Designing a helical minibinder against NAD(P)H-quinone oxidoreductase subunit I

Target sequence: MANQMSFKKVKVSEECVGCGVCETVCPVNNLLEDGAEFDPDRAKLAIKVTNGEAAVDEEVCLTCGTCTFNCPSGAVYAEYEPRAS

Starting binder sequence: SNADRLKRIIRRFGRKLKAYVYRNGGEKADAIAREVDDDVERAADELTDETDLMELAMIMGAINRKVQRRLA

The two are predicted to dock like this:
């Protein structure tokens, strides 16, 4: 019996300074913002800076890792579950 | 078309990245912003109807990382 699943979660540490690079590079955010019905007051973005801190919406985020690779301070990072085989 | 949509997306990304550059770039900001414009338009010319979201993410990430190196 093998566990074929590896999980990647995007998390934000205390190192976050709210620079906005993560929300800028996120392809899901950029796709949603191109929608004709985009409403910034009701936006369901994948990652958004609020009160100087990035927050991930796990229902929207596709766990592609773009934000983690691009975060200049390293505050946005991925957490993986161990594989079990 | 999908390519037209992706071009709008990467150009929006470029505008947001330039805003970040102007907030953080000081005397370098104008030069870096021009590089962003050049890189975005070069990338936009390479987008096709078959370009997927992950490929776009790689392109945008590369442009961002170049900017981060210039600001360092």
């Amino acid at each position: 019996m093998a566990n074929q699943m590896s999980f990647k979660k995007v998390k934000v540490s205390e190192e976050c300074v709210g620079c906005g690079v993560c929300e800028t590079v996120c392809p899901v955010n950029n796709l949603l913002e191109d929608g004709a019905e985009f409403d910034p007051d009701r936006a369901k973005l994948a990652i958004k800076v609020t009160n100087g801190e990035a927050a991930v919406d796990e229902e929207v985020c596709l766990t592609c890792g773009t934000c983690t690779f691009n975060c200049p301070s390293g505050a946005v990072y991925a957490e993986y579950e161990p594989r079990a085989s | 078309s999908n390519a037209d949509r992706l071009k709008r997306i990467i150009r929006r990304f470029g505008r947001k990245l330039k805003a970040y550059v102007y907030r953080n770039g000081g005397e370098k900001a104008d030069a870096i912003a021009r590089e962003v414009d050049d890189d975005v338009e070069r990338a936009a010319d390479e987008l096709t109807d078959e370009t997927d979201l992950m490929e776009l993410a790689m392109i945008m990430g590369a442009i961002n990382r170049k900017v981060q190196r210039r600001l360092a």

The target is a Methanosarcinales protein annotated as NAD(P)H-quinone oxidoreductase subunit I, chloroplastic, and the sequence may represent one domain of it. The site combines a largely nonpolar patch (Val21, Thr24, Val25, Pro27, Leu31) with polar Asn30, an acidic loop (Glu33, Asp34) and a helix bearing Thr66, Phe69 and Asn70. The 72-residue binder meets it with helices 1 and 3.

All structures and binding effects here are model predictions, and experiments might disagree. Each design is compared with the parent, the best design up to that point.

1. L53H is predicted to be very harmful. In the parent, Leu53 of binder helix 3 packs against the target's Pro27; with histidine there, no reliable bound arrangement emerges. A rigid, polar imidazole probably makes a poor replacement for leucine against the nonpolar proline ring. The parent stands.

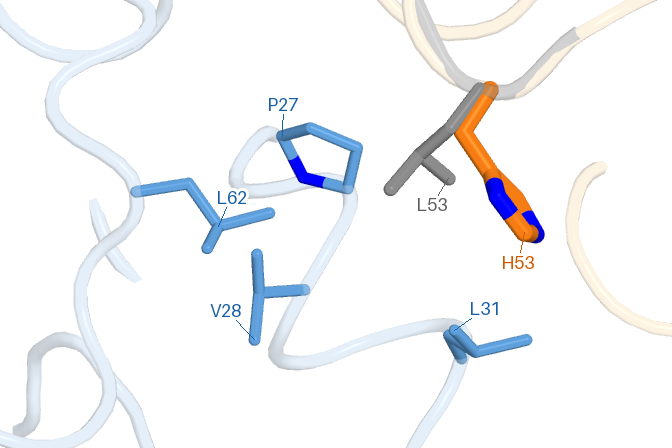
L53H overlaid on the parent's pose near target Pro27, Val28, Leu31 and Leu62, with the old side chain gray, the new one orange and target residues blue. Dashes in these pictures mark polar contacts in a single prediction; the text goes by what most predictions agree on, which may be fewer bonds.

2. With I9A, the modelled interface improves greatly. Ile9 of binder helix 1 lies against target Asn30, Leu31 and Asp34, and alanine keeps Asn30 and Leu31 while leaving the aspartate. Binder Arg12 gains a hydrogen bond to the backbone of target Asn30, and binder Leu56 reaches target Leu31, although binder Asn64 stops packing against target Asn70. The smaller side chain may let the helices settle more snugly. This design becomes the parent.

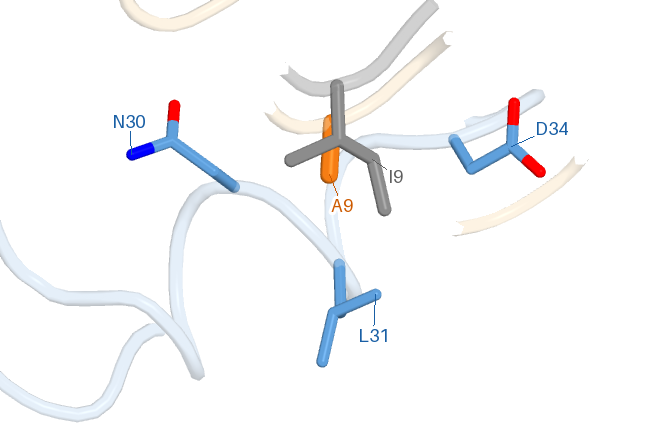
I9A beside target Asn30, Leu31 and Asp34.

3. G61T comes out ahead in the prediction. Gly61 of binder helix 3 only grazes target Asn70, whereas threonine packs against it and forms a hydrogen bond. Binder Arg65 also bonds to the backbone of target Phe69, while binder Ala57 leaves target Pro27. A small side chain with a hydroxyl seems well suited to the asparagine's amide. G61T is carried forward.

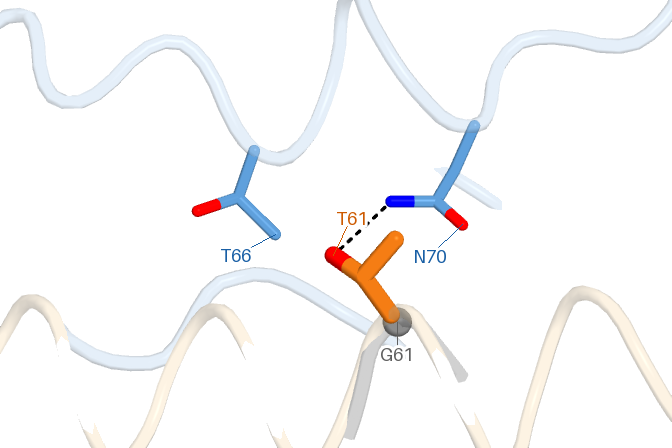
G61T with target Thr66 and Asn70.

4. The modelled interface deteriorates sharply with K16N. Lys16 of binder helix 1 rests on target Thr24, hydrogen-bonds to Asn30 and forms a salt bridge with Glu33. Asparagine keeps only the Thr24 contact, and binder Arg12 loses its bond to the target's Asn30 backbone. The position apparently needs reach and positive charge, and asparagine has neither. Lysine stays.

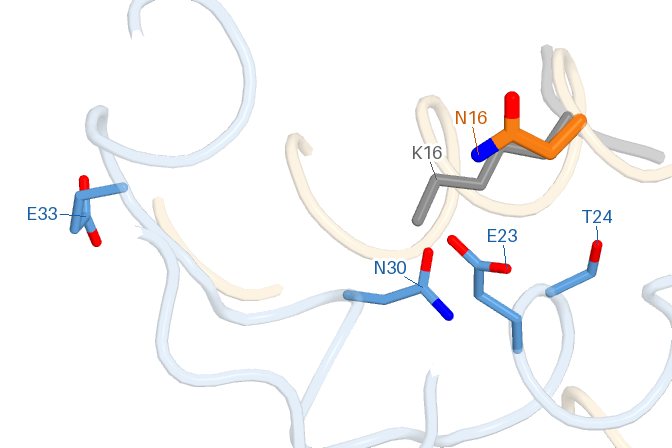
K16N among target Thr24, Asn30 and Glu33.

5. M60L is predicted to be harmless, but brings no gain. Met60 of binder helix 3 touches target Pro27 and Asn30, and leucine touches just the proline. Either hydrophobic side chain seems adequate for covering that ring. The parent is unchanged.

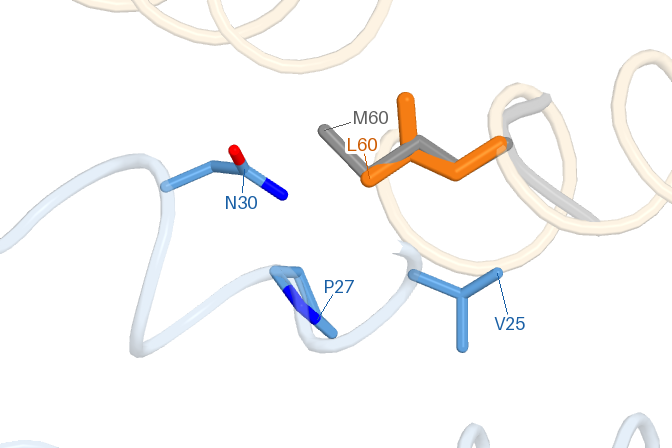
M60L near target Val25, Pro27 and Asn30.

6. R5M + R12N + K16R + A57G comes out level in the prediction. Binder Arg16 reproduces the lysine's contacts with target Thr24, Asn30 and Glu33, as a long cation might. Binder Asn12 keeps the bond to the target's Asn30 backbone but gives up the salt bridge to Asp34, while binder Arg15 gains one to target Glu33. Binder Met5 and Gly57 have little hold on target Leu31 and Thr66, respectively. Gains and losses may cancel, and the set is not adopted.

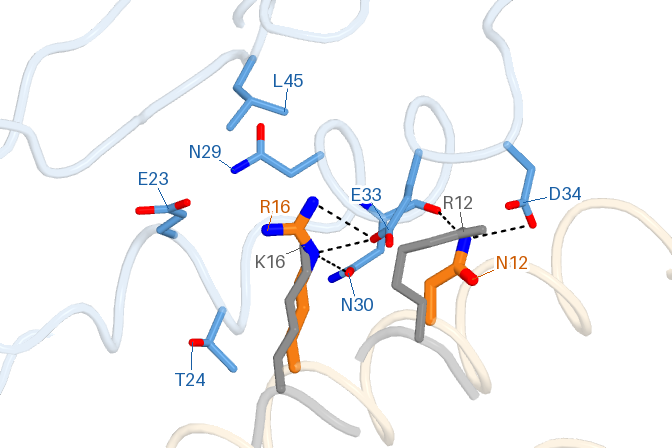
K16R and R12N with target Thr24, Asn30, Glu33 and Asp34.

7. R5V + R23V + L53I + T61V falls far behind in the prediction, with no dependable docking. In the parent, binder Arg5 lies on target Leu31, binder Arg23 skims target Cys19, and binder Leu53 covers target Pro27 and Val28. Valine at binder position 61 cannot make threonine's hydrogen bond to target Asn70, and all the new residues are β-branched, which helices tend to disfavor. No single substitution can be blamed, and none is kept.

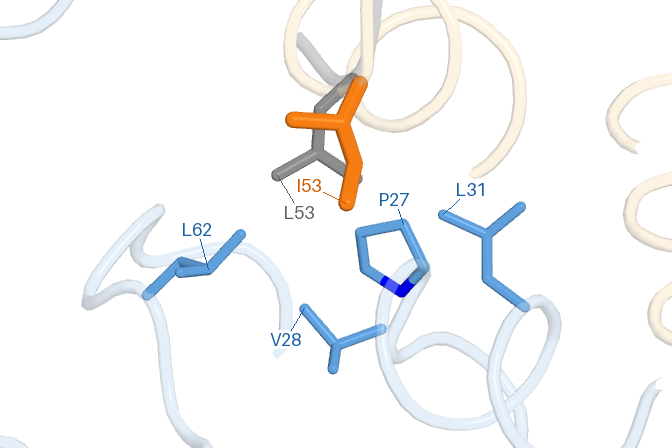
L53I beside target Pro27, Val28, Leu31 and Leu62.

8. F13N is predicted to be severely harmful. Phe13 of binder helix 1 lays its ring over target Thr24 and Val25, and the asparagine design has no convincing bound pose. A small polar amide presumably cannot replace that broad nonpolar surface. Phenylalanine stays.

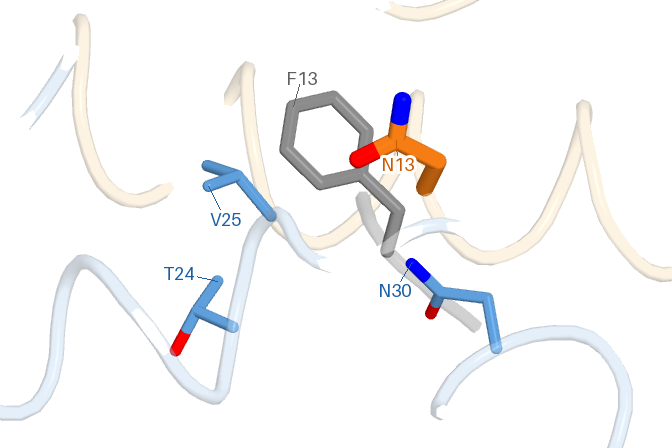
F13N with target Thr24, Val25 and Asn30.

9. Under A9L + F13Y + L17N + L53V, the modelled interface deteriorates drastically, and the binder cannot be placed with confidence. On the binder, Leu9 restores bulk beside target Asn30 and Leu31, Tyr13 adds a hydroxyl to the ring over target Thr24 and Val25, and Val53 shortens the side chain facing target Pro27 and Val28. Binder Asn17 replaces a leucine that scarcely meets target Thr24. Any of these could contribute, and the parent stands.

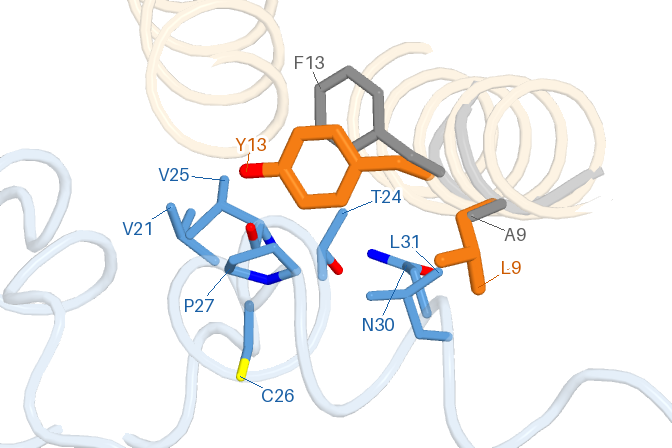
F13Y and A9L overlaid on the parent's pose near target Thr24, Val25, Asn30 and Leu31.

10. A57G alone leaves the modelled interface about as good as before. Ala57 of binder helix 3 packs against target Thr66, while glycine only brushes Thr66 and Pro27. The methyl group appears to contribute little. The parent keeps alanine.

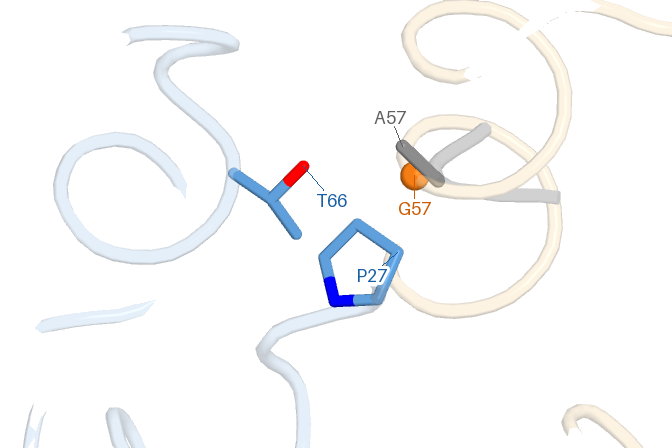
A57G next to target Pro27 and Thr66.

11. Q68Y comes out behind in the prediction. Gln68 of binder helix 3 hardly reaches target Val21, while tyrosine packs against target Pro72, and binder Met60 picks up target Val25. However, binder Tyr20 loses its packing with target Val21, as does binder Thr61 with target Asn70. The large ring may make its own contact at the expense of more useful ones. It is dropped.

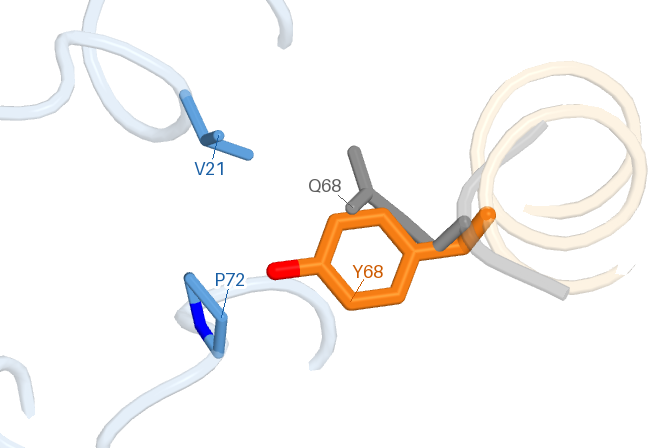
Q68Y with target Val21 and Pro72.

12. A9K is predicted to be very harmful. The close fit of binder Ala9 against target Asn30 and Leu31 gives way to a model with no trustworthy placement. Since alanine also outperforms isoleucine here, limited room is a plausible cause, perhaps compounded by a charge next to the target's leucine. Alanine stays.

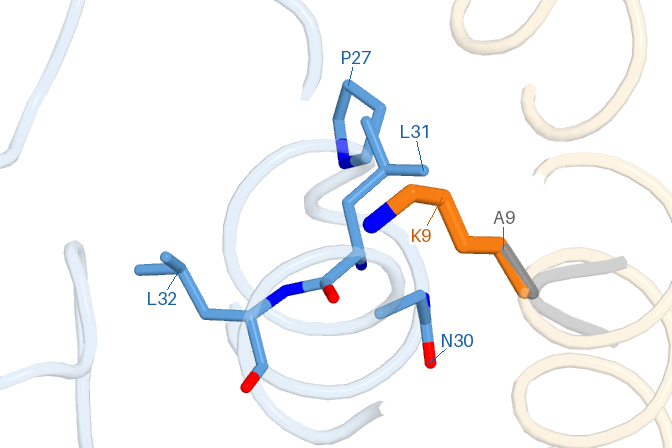
A9K overlaid on the parent's pose near target Pro27, Asn30, Leu31 and Leu32.

13. R65L is predicted to be harmless, without being helpful. Arg65 of binder helix 3 hydrogen-bonds to the backbone of target Phe69, and leucine only skims Phe69 and Asn70. Binder Thr61 gains packing against target Phe69, so the lost bond is either minor or compensated. The parent is retained.

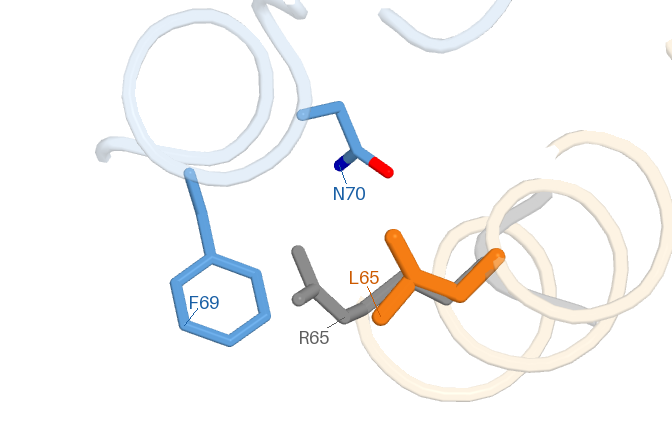
R65L beside target Phe69 and Asn70.

14. The modelled interface deteriorates with R5E + L6Q + A9M + L56Q. Binder Glu5 trades packing on target Leu31 for a probably repulsive approach to Asp34, and binder Gln6 loses a faint touch on that leucine. Binder Met9 extends to target Asp34, as isoleucine did, and the bond from binder Arg12 to the target's Asn30 backbone disappears. Binder Gln56 gives up the leucine's packing on target Pro27 and Leu31. New contacts with target Cys19 and Pro72 apparently do not compensate. The causes cannot be separated, and the set is discarded.

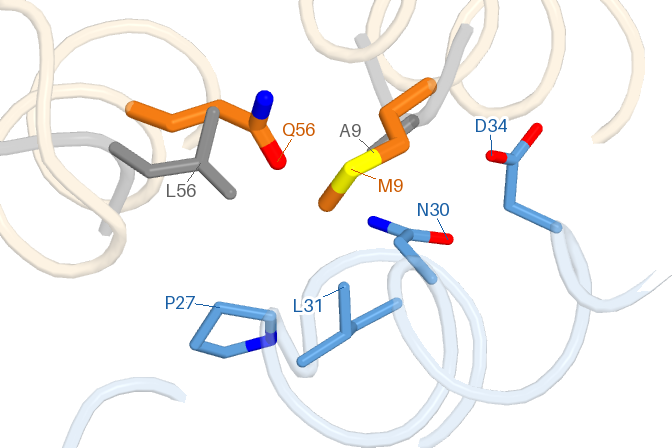
A9M and L56Q with target Pro27, Asn30, Leu31 and Asp34.

15. R12N + D37S + A57S + M60L is predicted to be helpful. Binder Asn12 loses the arginine's salt bridge to target Asp34 but hydrogen-bonds to the backbone of both Asn30 and Glu33, and the backbone of binder Phe13 gains a bond to target Asn30. Binder Ser57 adds a hydrogen bond to target Thr66 while preserving the packing. Binder Leu60 stays on target Pro27, and position 37 in helix 2 makes no lasting contact before or after. Some packing is lost, including binder Lys16 against target Thr24. The new hydrogen bonds plausibly explain the gain, but the credit belongs to the set, which becomes the parent.

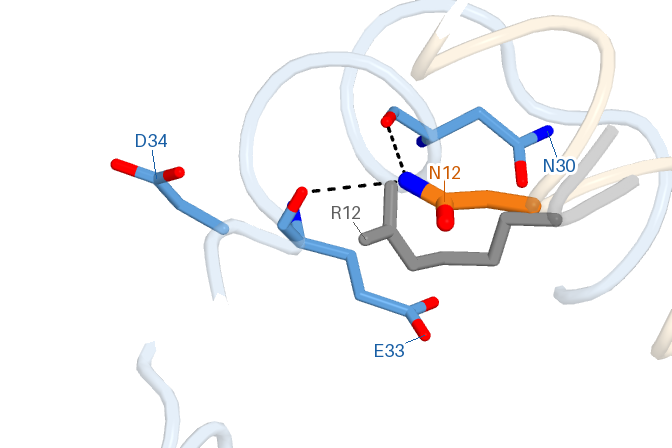
R12N with target Asn30, Glu33 and Asp34.

16. F13I + R15F + K16E + L53N comes out far behind in the prediction and yields no credible complex. Binder Arg15 and Lys16 both pair with target Glu33 in the parent; the substitutions remove these positive charges and introduce a negative one. The binder also loses its aromatic ring over target Thr24 and Val25, and its leucine against target Pro27 and Leu62 becomes polar. Several of these changes could be damaging, and none is carried forward.

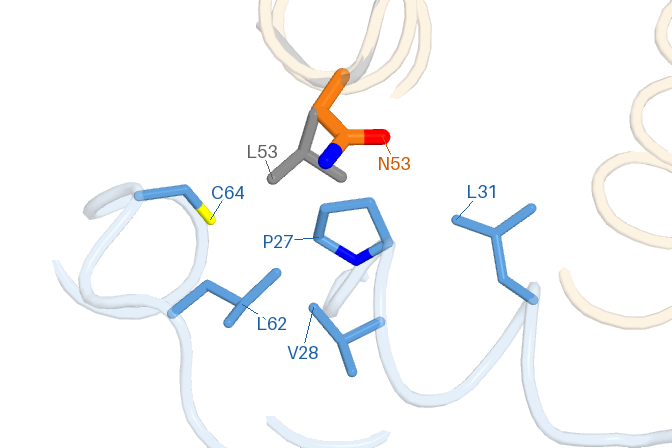
L53N overlaid on the parent's pose near target Pro27, Val28, Leu62 and Cys64.

17. K18R makes no appreciable difference to the modelled interface. Neither side chain at this position in binder helix 1 stays in contact with the target, and the charge is conserved. The parent stands.

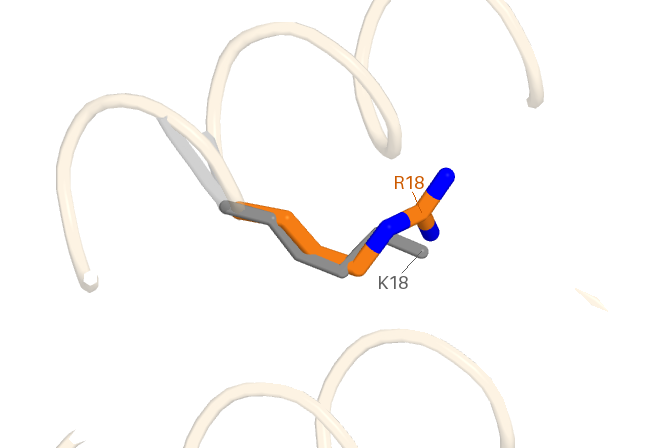
K18R, with no target residue near enough to be drawn.

18. T61A is predicted to be harmful. Binder Ala61 packs against target Phe69 but loses threonine's packing and hydrogen bond with Asn70. Binder Asn12 also lets go of target Glu33, while binder Arg8 regains packing on target Asp34. With both glycine and alanine behind threonine, the Asn70 interaction looks valuable. Threonine stays.

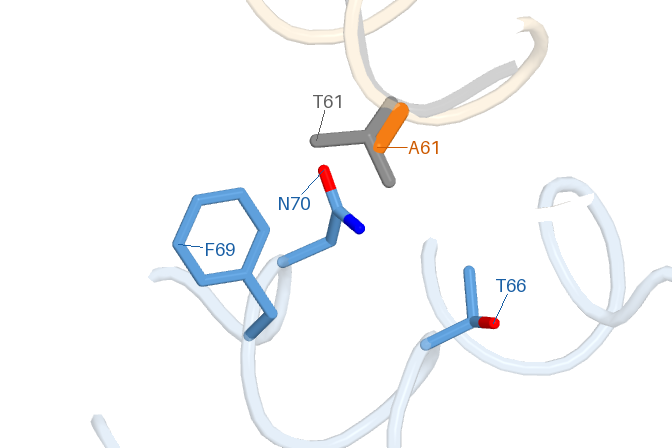
T61A among target Thr66, Phe69 and Asn70.

19. When F13N is made in the current parent, the modelled interface deteriorates steeply. Binder Asn13 keeps the backbone hydrogen bond to target Asn30 but loses the packing on Thr24 and Val25. Binder Ser57 and Thr61 also stop packing against target Thr66 and Asn70, although binder Asn64 gains packing on the latter. The ring, then, seems to supply something the backbone bond cannot. The substitution is rejected.

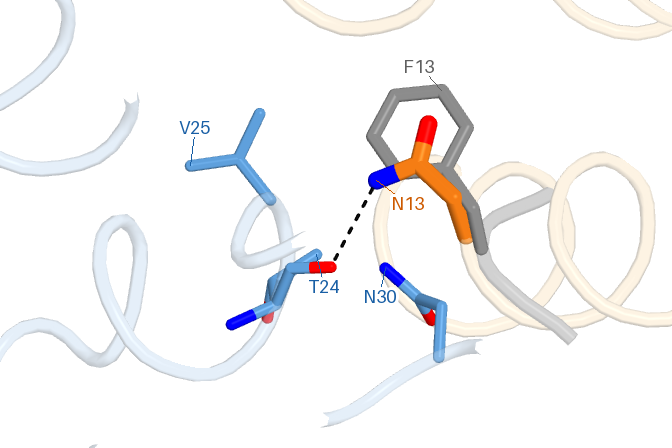
F13N in the current parent, with target Thr24, Val25 and Asn30.

The best design overall is design 15, which carries I9A + R12N + D37S + A57S + M60L + G61T. It comes out far ahead of the starting binder in the prediction, and its interface is modelled with confidence.

Final binder sequence: SNADRLKRAIRNFGRKLKAYVYRNGGEKADAIAREVSDDVERAADELTDETDLMELSMILTAINRKVQRRLA

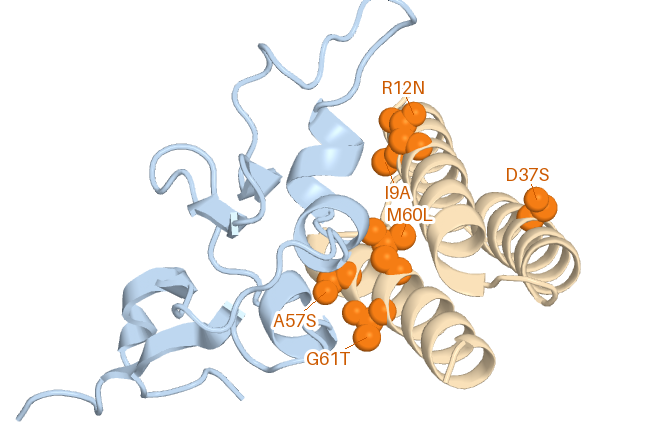
The final complex, with the target pale blue, the binder pale orange and side chains that differ from the start as orange spheres.

On binder helix 1, the predictions favor a small residue, alanine, at position 9 against target Asn30 and Leu31, and phenylalanine at 13 over target Thr24 and Val25. Position 16 suits a long cation that reaches target Asn30 and Glu33: lysine or, judging from one combined design, arginine. On binder helix 3, they favor leucine at 53 and leucine or methionine at 60 against target Pro27, with threonine at 61 bonding to target Asn70. Binder Asn12 and Ser57 add hydrogen bonds to the target's backbone and Thr66, respectively, though their benefit is seen only in combination. Binder positions 18 and 65 tolerate the substitutions tried.

The predictions disfavor bulk at binder position 9, asparagine at 13 or 16, histidine at 53, loss of the threonine at 61 and tyrosine at 68. Acidic binder residues facing target Glu33 and Asp34 also look unfavorable, although that inference rests on designs with several substitutions.